Designing a minibinder against a bacterial Mrr domain protein

The surface covered by this binder combined a stretch of beta strands with neighbouring loops and helices, where tryptophans, phenylalanines and leucines lay among charged side chains. It belonged to a bacterial type IV restriction endonuclease Mrr domain-containing protein. Every structure and binding effect described here was predicted by computer, and none was measured at the bench.

The target sequence, possibly a single domain of that protein, was: MIIHKELTGATPEEFELAVKGILDAAAKTLVNYESAHLERLEGSDGDYVLDVVARFEALGAEFVVLVECKHQGRKVERHEVQVLHAKLQSLGAQKGMLFSTAGFQSGAIEYADAHGIALVRLADGESAWMTRSDGPAPPPPSWARLPPYIGWWYHGPRMSLMSSDFAEFTRQALGLDRPGA

The 63-residue binder started as: MNEVVKKIIEIIEESIKKEPSYYSAYDSYLRYLKHLVEKAVKDGLEKEVEKLDVEKEIKEWRR

Modelled complex:
């Protein structure tokens, strides 16, 4: 049973753990998958603390995914994505993801697309459903069992849904599976 | 799966094909709606799913 919690009322730590949970749920078929919250990584130019780090093996190599979380009331700006990109460079990591509660400015989306960084806006499932129209949206069908959290993955001019029970786009955001296959 | 639910899924799939755009939220919502229908069928809720006015739901998302 999943305990529902409003993300706008969540602490930064609770948001970060929800993000970790989405990744963990999508990773069931990954080889040697591990993830950690608030992991410290040592680089030649100093130490870095990441909100979430995920690791798995693919194509005979270790993939390291750096994940940052922005639990804030304003849209993520380009410079915040640039910080994550710099961490990827310093640590030699393969993939970056940035989760936010408020979404992303167009400049952040443009920068992330150019550098293969996945941007995801996370909301509780009912809120994500309700944001699909210009006004009061109808409630979801009574038989629909929405997950506690749904993410909107921004990639190019499009957005794709992900959740712990609908991992197709989570896997694509991680750089797995061919788009459109 | 019963015939009414199969038709609902077909309508969603045809809508995805007719407007095959990964450049909008609309396509992703259609794919997620299909997922919710399939999940509800697995959960034994076909009778409830039969009540979905799928064409109205799709129209609301296109707005």
């Amino acid at each position: 049973m999943i305990i529902h919690k409003e993300l706008t009322g969540a602490t930064p730590e609770e948001f970060e753990l929800a993000v970790k949970g989405i990744l963990d749920a999508a990773a069931k078929t990954l080889v040697n998958y591990e993830s950690a919250h608030l992991e410290r990584l040592e680089g030649s130019d100093g130490d870095y603390v990441l909100d979430v780090v995920a690791r798995f093996e693919a194509l005979g190599a270790e993939f390291v995914v750096l994940v940052e979380c922005k639990h804030q009331g304003r849209k993520v700006e380009r410079h915040e994505v640039q910080v994550l990109h710099a961490k990827l460079q310093s640590l030699g990591a393969q993939k970056g993801m940035l989760f936010s509660t408020a979404g992303f400015q167009s400049g952040a989306i443009e920068y992330a697309d150019a550098h293969g960084i996945a941007l995801v806006r996370l909301a509780d499932g009912e809120s994500a459903w309700m944001t699909r129209s210009d006004g009061p949206a109808p409630p979801p069908p009574s038989w629909a069992r929405l997950p506690p959290y749904i993410g909107w993955w921004y990639h190019g001019p499009r957005m794709s849904l992900m959740s712990s029970d609908f991992a197709e786009f989570t896997r694509q955001a991680l750089g797995l599976d061919r788009p459109g296959a | 799966m019963n015939e009414v639910v199969k038709k609902i899924i077909e309508i969603i799939e045809e809508s995805i094909k007719k407007e095959p755009s990964y450049y909008s939220a609309y396509d992703s919502y259609l794919r997620y709606l299909k997922h919710l229908v399939e999940k509800a069928v697995k959960d034994g809720l076909e009778k409830e799913v039969e009540k979905l006015d799928v064409e109205k739901e799709i129209k609301e998302w296109r707005r």

Its second helix ran across the target from W152 and L161 to W143 and R145. Each variant was built on the best design so far, the current lead, and compared with it.

The first variant changed the binder from V to R at position 37 and E to I at position 57, and gave a large predicted loss. V37, in helix 2, had rested against target W143, while E57, in helix 4, only grazed target W129. A charge beside W143 may have been unwelcome, but the variant could not be placed reliably, so the cause stayed uncertain.

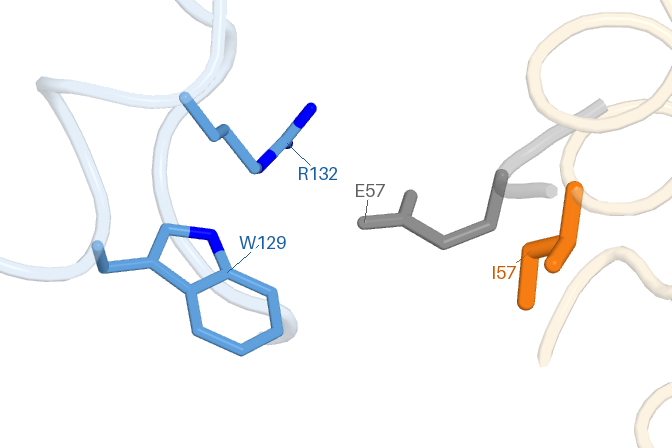
E to I at position 57 near target W129 and R132, overlaid on the earlier pose, with the old side chain gray, the new one orange and target residues blue. These views use one predicted model apiece and draw its polar contacts as dashes; some don't hold up in repeat predictions, and the text doesn't count them.

Next came Y to L at position 32, K to R at position 39, L to I at position 45 and E to R at position 57. Computed binding hardly moved, and the starting design stayed. L32 kept much of the tyrosine's hydrophobic contact but gave up target F166 and a hydrogen bond to S163. R57 found the backbone of target P139, so gains and losses may have cancelled.

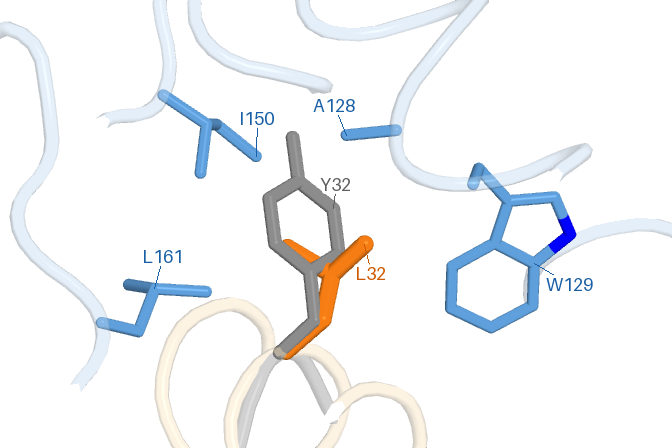
Y to L at position 32 among target A128, W129, I150 and L161, with the old binder overlaid on the new pose.

With D to W at position 43 and V to M at position 49, the binder was predicted to bind more weakly. D43 had formed a salt bridge with target R145, and V49, in helix 3, had touched target W143. Tryptophan could not supply that negative charge, although no dependable pose emerged to confirm this explanation.

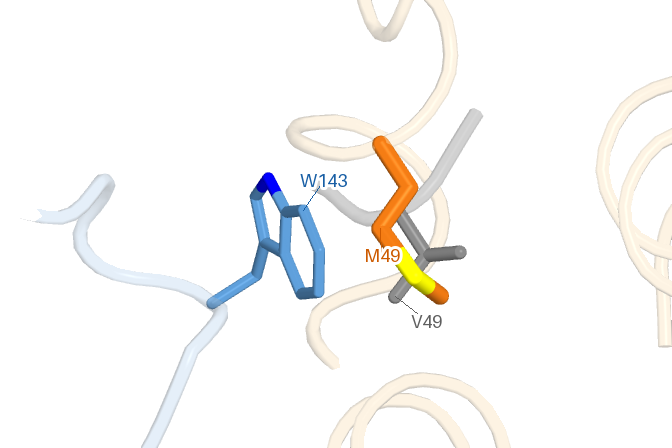
V to M at position 49 beside target W143.

Y to F at position 29, with E to Q at position 57, left computed binding about level, and neither was kept. The ring at 29, in helix 2, traded target R132, W152 and L161 for W129. Q57 hydrogen-bonded to the backbone of target P139, while binder K39 lost its bond to the backbone of target R145.

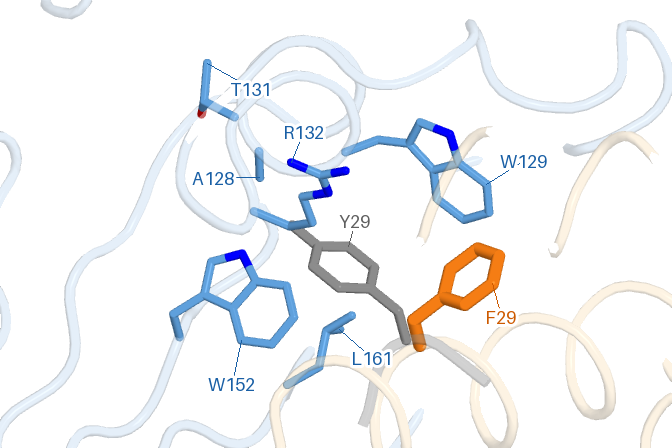
Y to F at position 29, with target W129, R132, W152 and L161.

S to D at position 21 and D to E at position 43 brought a predicted gain. The loop serine had lacked a steady partner, whereas aspartate formed a salt bridge with target R158. E43 preserved the bridge to target R145. Binder Y22 also engaged target E168, F169 and Q172, suggesting that the new charge pair helped seat the loop. This variant became the current lead.

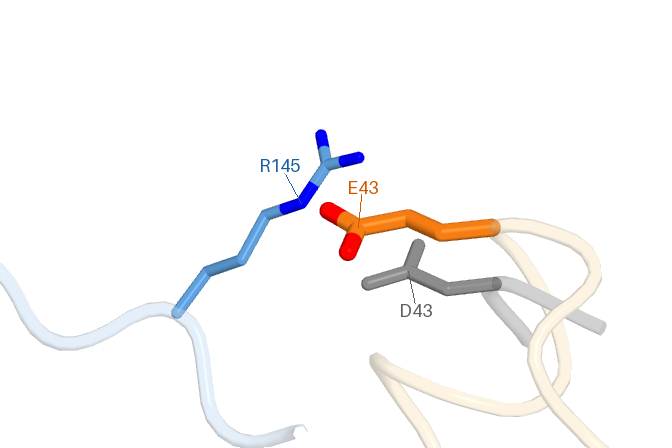
D to E at position 43 beside target R145.

On that background, K to R at position 39 and E to V at position 57 sent computed binding up, and both were carried forward. R39 kept the salt bridge to target D165 and hydrogen-bonded to the backbone of A144, while lying against R145 despite their like charges. V57 only brushed target W129. Arginine at 39 had also appeared in an earlier neutral variant, so it could not take the credit alone.

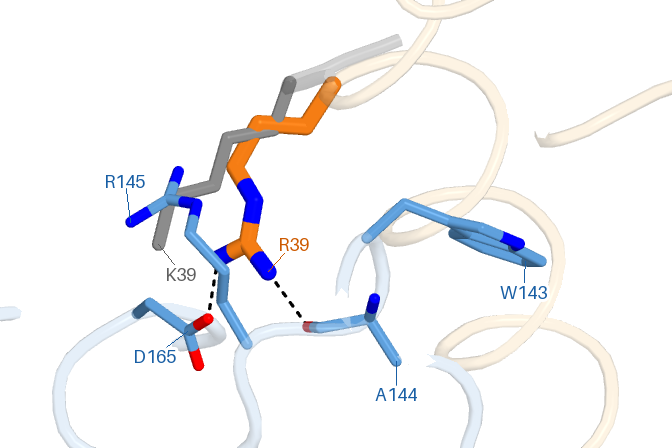
K to R at position 39, with target W143, A144, R145 and D165.

The following variant carried two loop mutations, Y to F at position 23 and L to F at position 52. Computed binding went down. In the current lead, Y23 lay against target W153, H155 and F169 and hydrogen-bonded to Q172 and, through its backbone, S160. F23 held no steady contact, while F52 simply kept the leucine's partners, target W129 and W143.

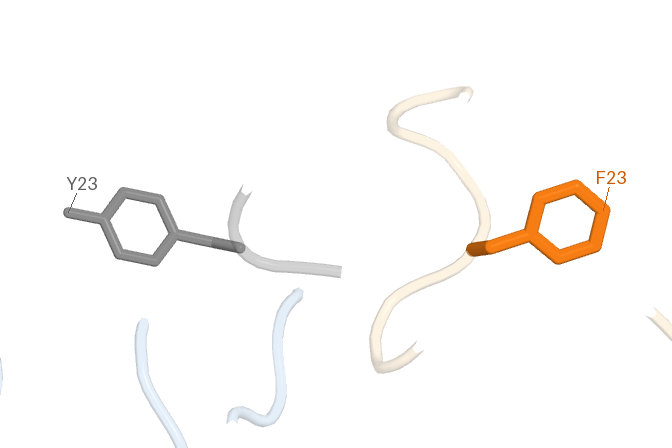
Y to F at position 23, with the old binder overlaid on the new pose.

Y to F at position 23 and L to F at position 52 then returned, joined by Y to F at position 29 and L to F at position 45. This variant was predicted to bind more tightly and became the current lead. Now F23 stayed against target W153, H155 and F169 and added P179, so the hydroxyl was evidently dispensable here. F29 met target A128 and W129, F45 leaned on W143, and F52 reached P141 as well. The mutations at 29 and 45 made the difference, singly or together, perhaps by improving the fit around the target's tryptophans.

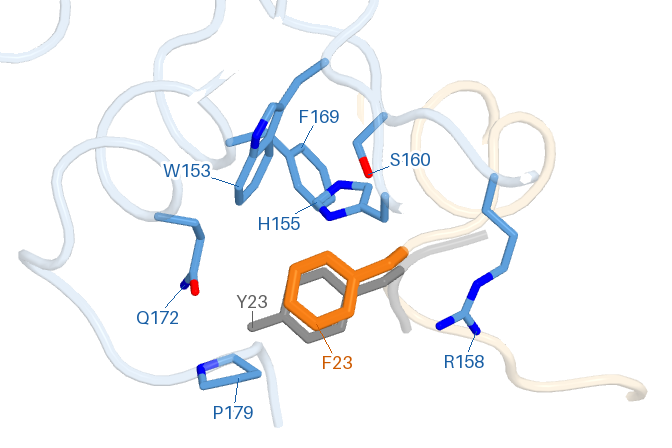
Y to F at position 23, with target W153, H155, F169, Q172 and P179.

D to H at position 21 with E to Q at position 60 produced a predicted loss. Histidine still hydrogen-bonded to target R158, but the salt bridge was gone. In helix 4, Q60 lost the backbone hydrogen bond that E60 had made with target R132. Either change could have been responsible.

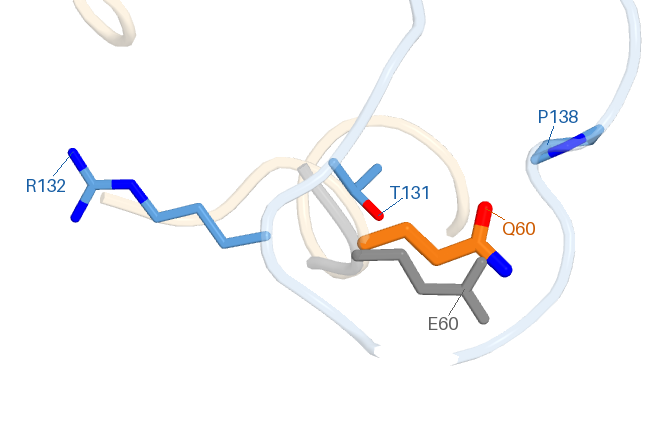
E to Q at position 60 near target T131, R132 and P138.

After S to A at position 24 and R to K at position 31, computed binding went down sharply. The local contacts did not explain it: A24, in the loop, gained a backbone hydrogen bond with target M159, and K31 added a salt bridge to target E168. Binder Y22, however, let go of target E168, F169 and Q172. Possibly the lysine competed with it for E168.

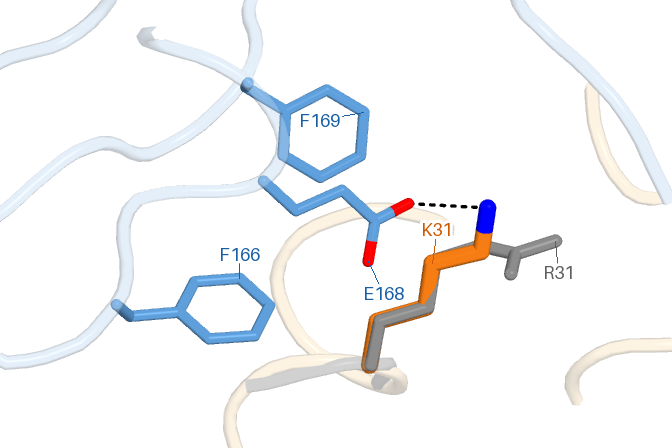
R to K at position 31, with target F166, E168 and F169.

F to T at position 23 and Y to N at position 32 gave a large predicted loss. T23 made no lasting contact, and N32 retained target L161 and F166 but lost A128, L146 and D165. Binder Y22 also lost contacts. Small polar side chains seemed unable to fill the space these rings had covered, whereas hydrophobic leucine at 32 had been tolerated earlier.

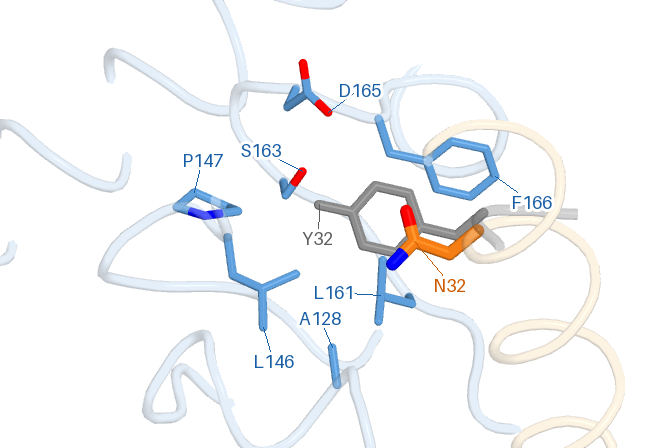
Y to N at position 32 among target A128, L146, L161, D165 and F166.

Another variant combined S to N at position 24, R to Y at position 31, V to Y at position 49 and F to W at position 52. It was predicted to bind far more weakly. V49 and F52 had both adjoined target W143, and enlarging them together may have crowded it. Without a reliable pose, that remained a guess.

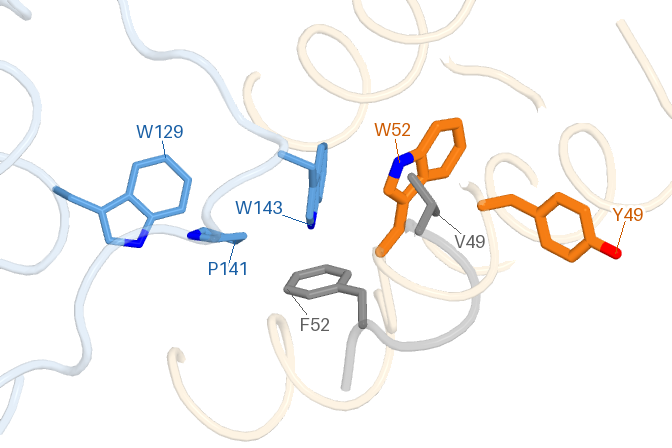
F to W at position 52 and V to Y at position 49, with target W129, P141 and W143.

With S to N at position 28 and E to Q at position 48, computed binding fell steeply. The small serine in helix 2 had fitted against target S160, L161 and F169, hydrogen-bonding to the L161 backbone. Asparagine also bonded to the backbone but lost F169, and binder F23 lost its hold on target W153 and S160. Position 48 merely skimmed target W143 in either form, so extra bulk at 28 seemed the likelier cause.

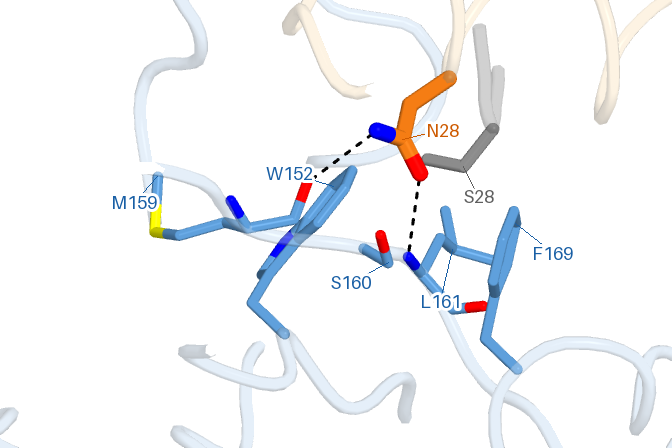
S to N at position 28, with target M159, S160, L161 and F169.

Then came S to V at position 24, R to M at position 31, A to F at position 40 and V to F at position 49. The predicted loss was large. Both new rings touched target W143, but the binder shifted, and M31 lay on target M159 and L161 instead of F169. Binder D21 lost its salt bridge, and Y22 left target E168 and F169. Added bulk around W143 may have pushed the binder out of place.

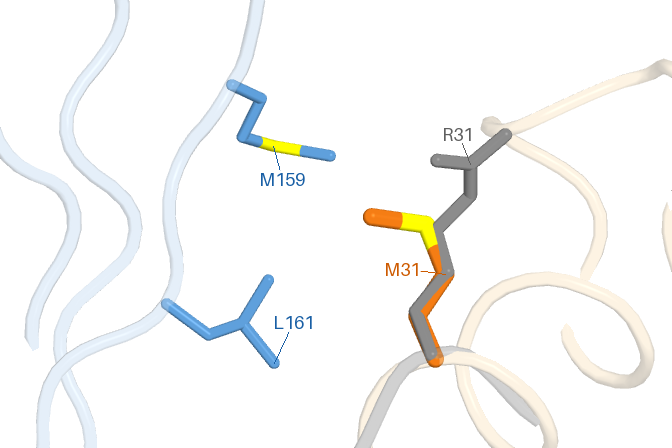
R to M at position 31 near target M159 and L161, with the old binder overlaid on the new pose.

S to L at position 24, L to K at position 36, K to M at position 59 and E to I at position 60 drove computed binding far down. L36 had nestled against target W129, A144 and L146. Lysine paired with target D165 but left W129 and L146, apparently a poor trade of hydrophobic packing for charge. I60 also lost the backbone bond to target R132, and binder Y22 again lost contacts, so no single mutation could be blamed.

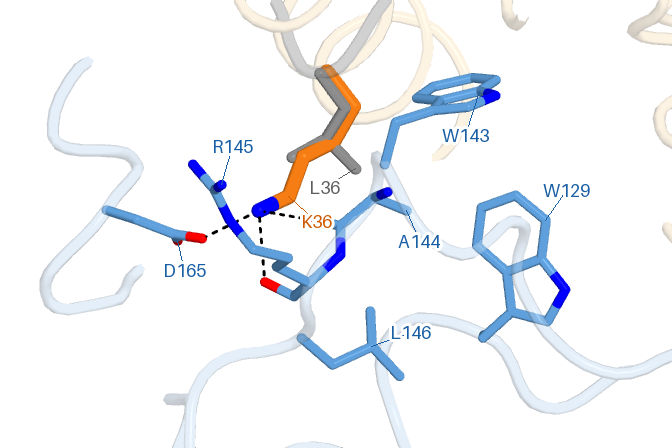
L to K at position 36, with target W129, A144, R145, L146 and D165.

The best design overall was therefore the variant with four new phenylalanines. It carried D21, F23, F29, R39, E43, F45, F52 and V57, and was predicted to bind far more tightly than the start.

Its sequence was: MNEVVKKIIEIIEESIKKEPDYFSAYDSFLRYLKHLVERAVKEGFEKEVEKFDVEKVIKEWRR

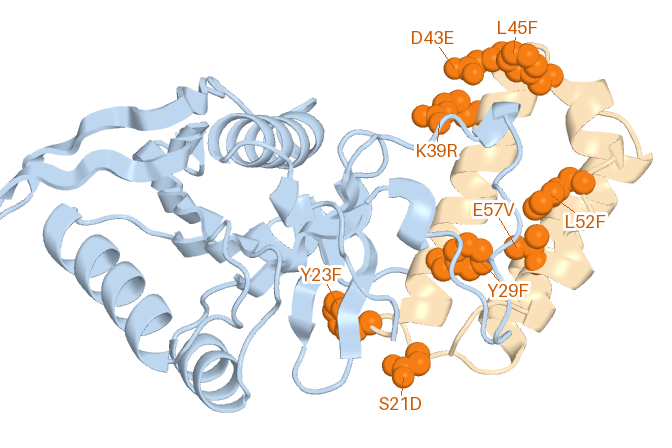
The whole final complex, with the target pale blue, the binder pale orange and side chains that differ from the start shown as orange spheres.

In the end, the predictions favored a hydrophobic binder face over target W129 and W143, with phenylalanines at 29, 45 and 52, leucine at 36, and compact side chains at 37, 40 and 49. They favored aromatic rings at binder positions 22 and 23 around target F169, a small serine at 28 against the strand, and a sizeable, mostly hydrophobic residue at 32. Complementary charges framed this core: acids at binder positions 21 and 43 for target R158 and R145, and a base at 39 for target D165.

Since mutations always came in groups, the warnings were inferences. The predictions went against positive charge at 36 or 37, further bulk around target W143, and small polar replacements for the rings at 23 and 32. They also repeatedly disfavored variants that won new local contacts while loosening the binder's loop at positions 21 to 23.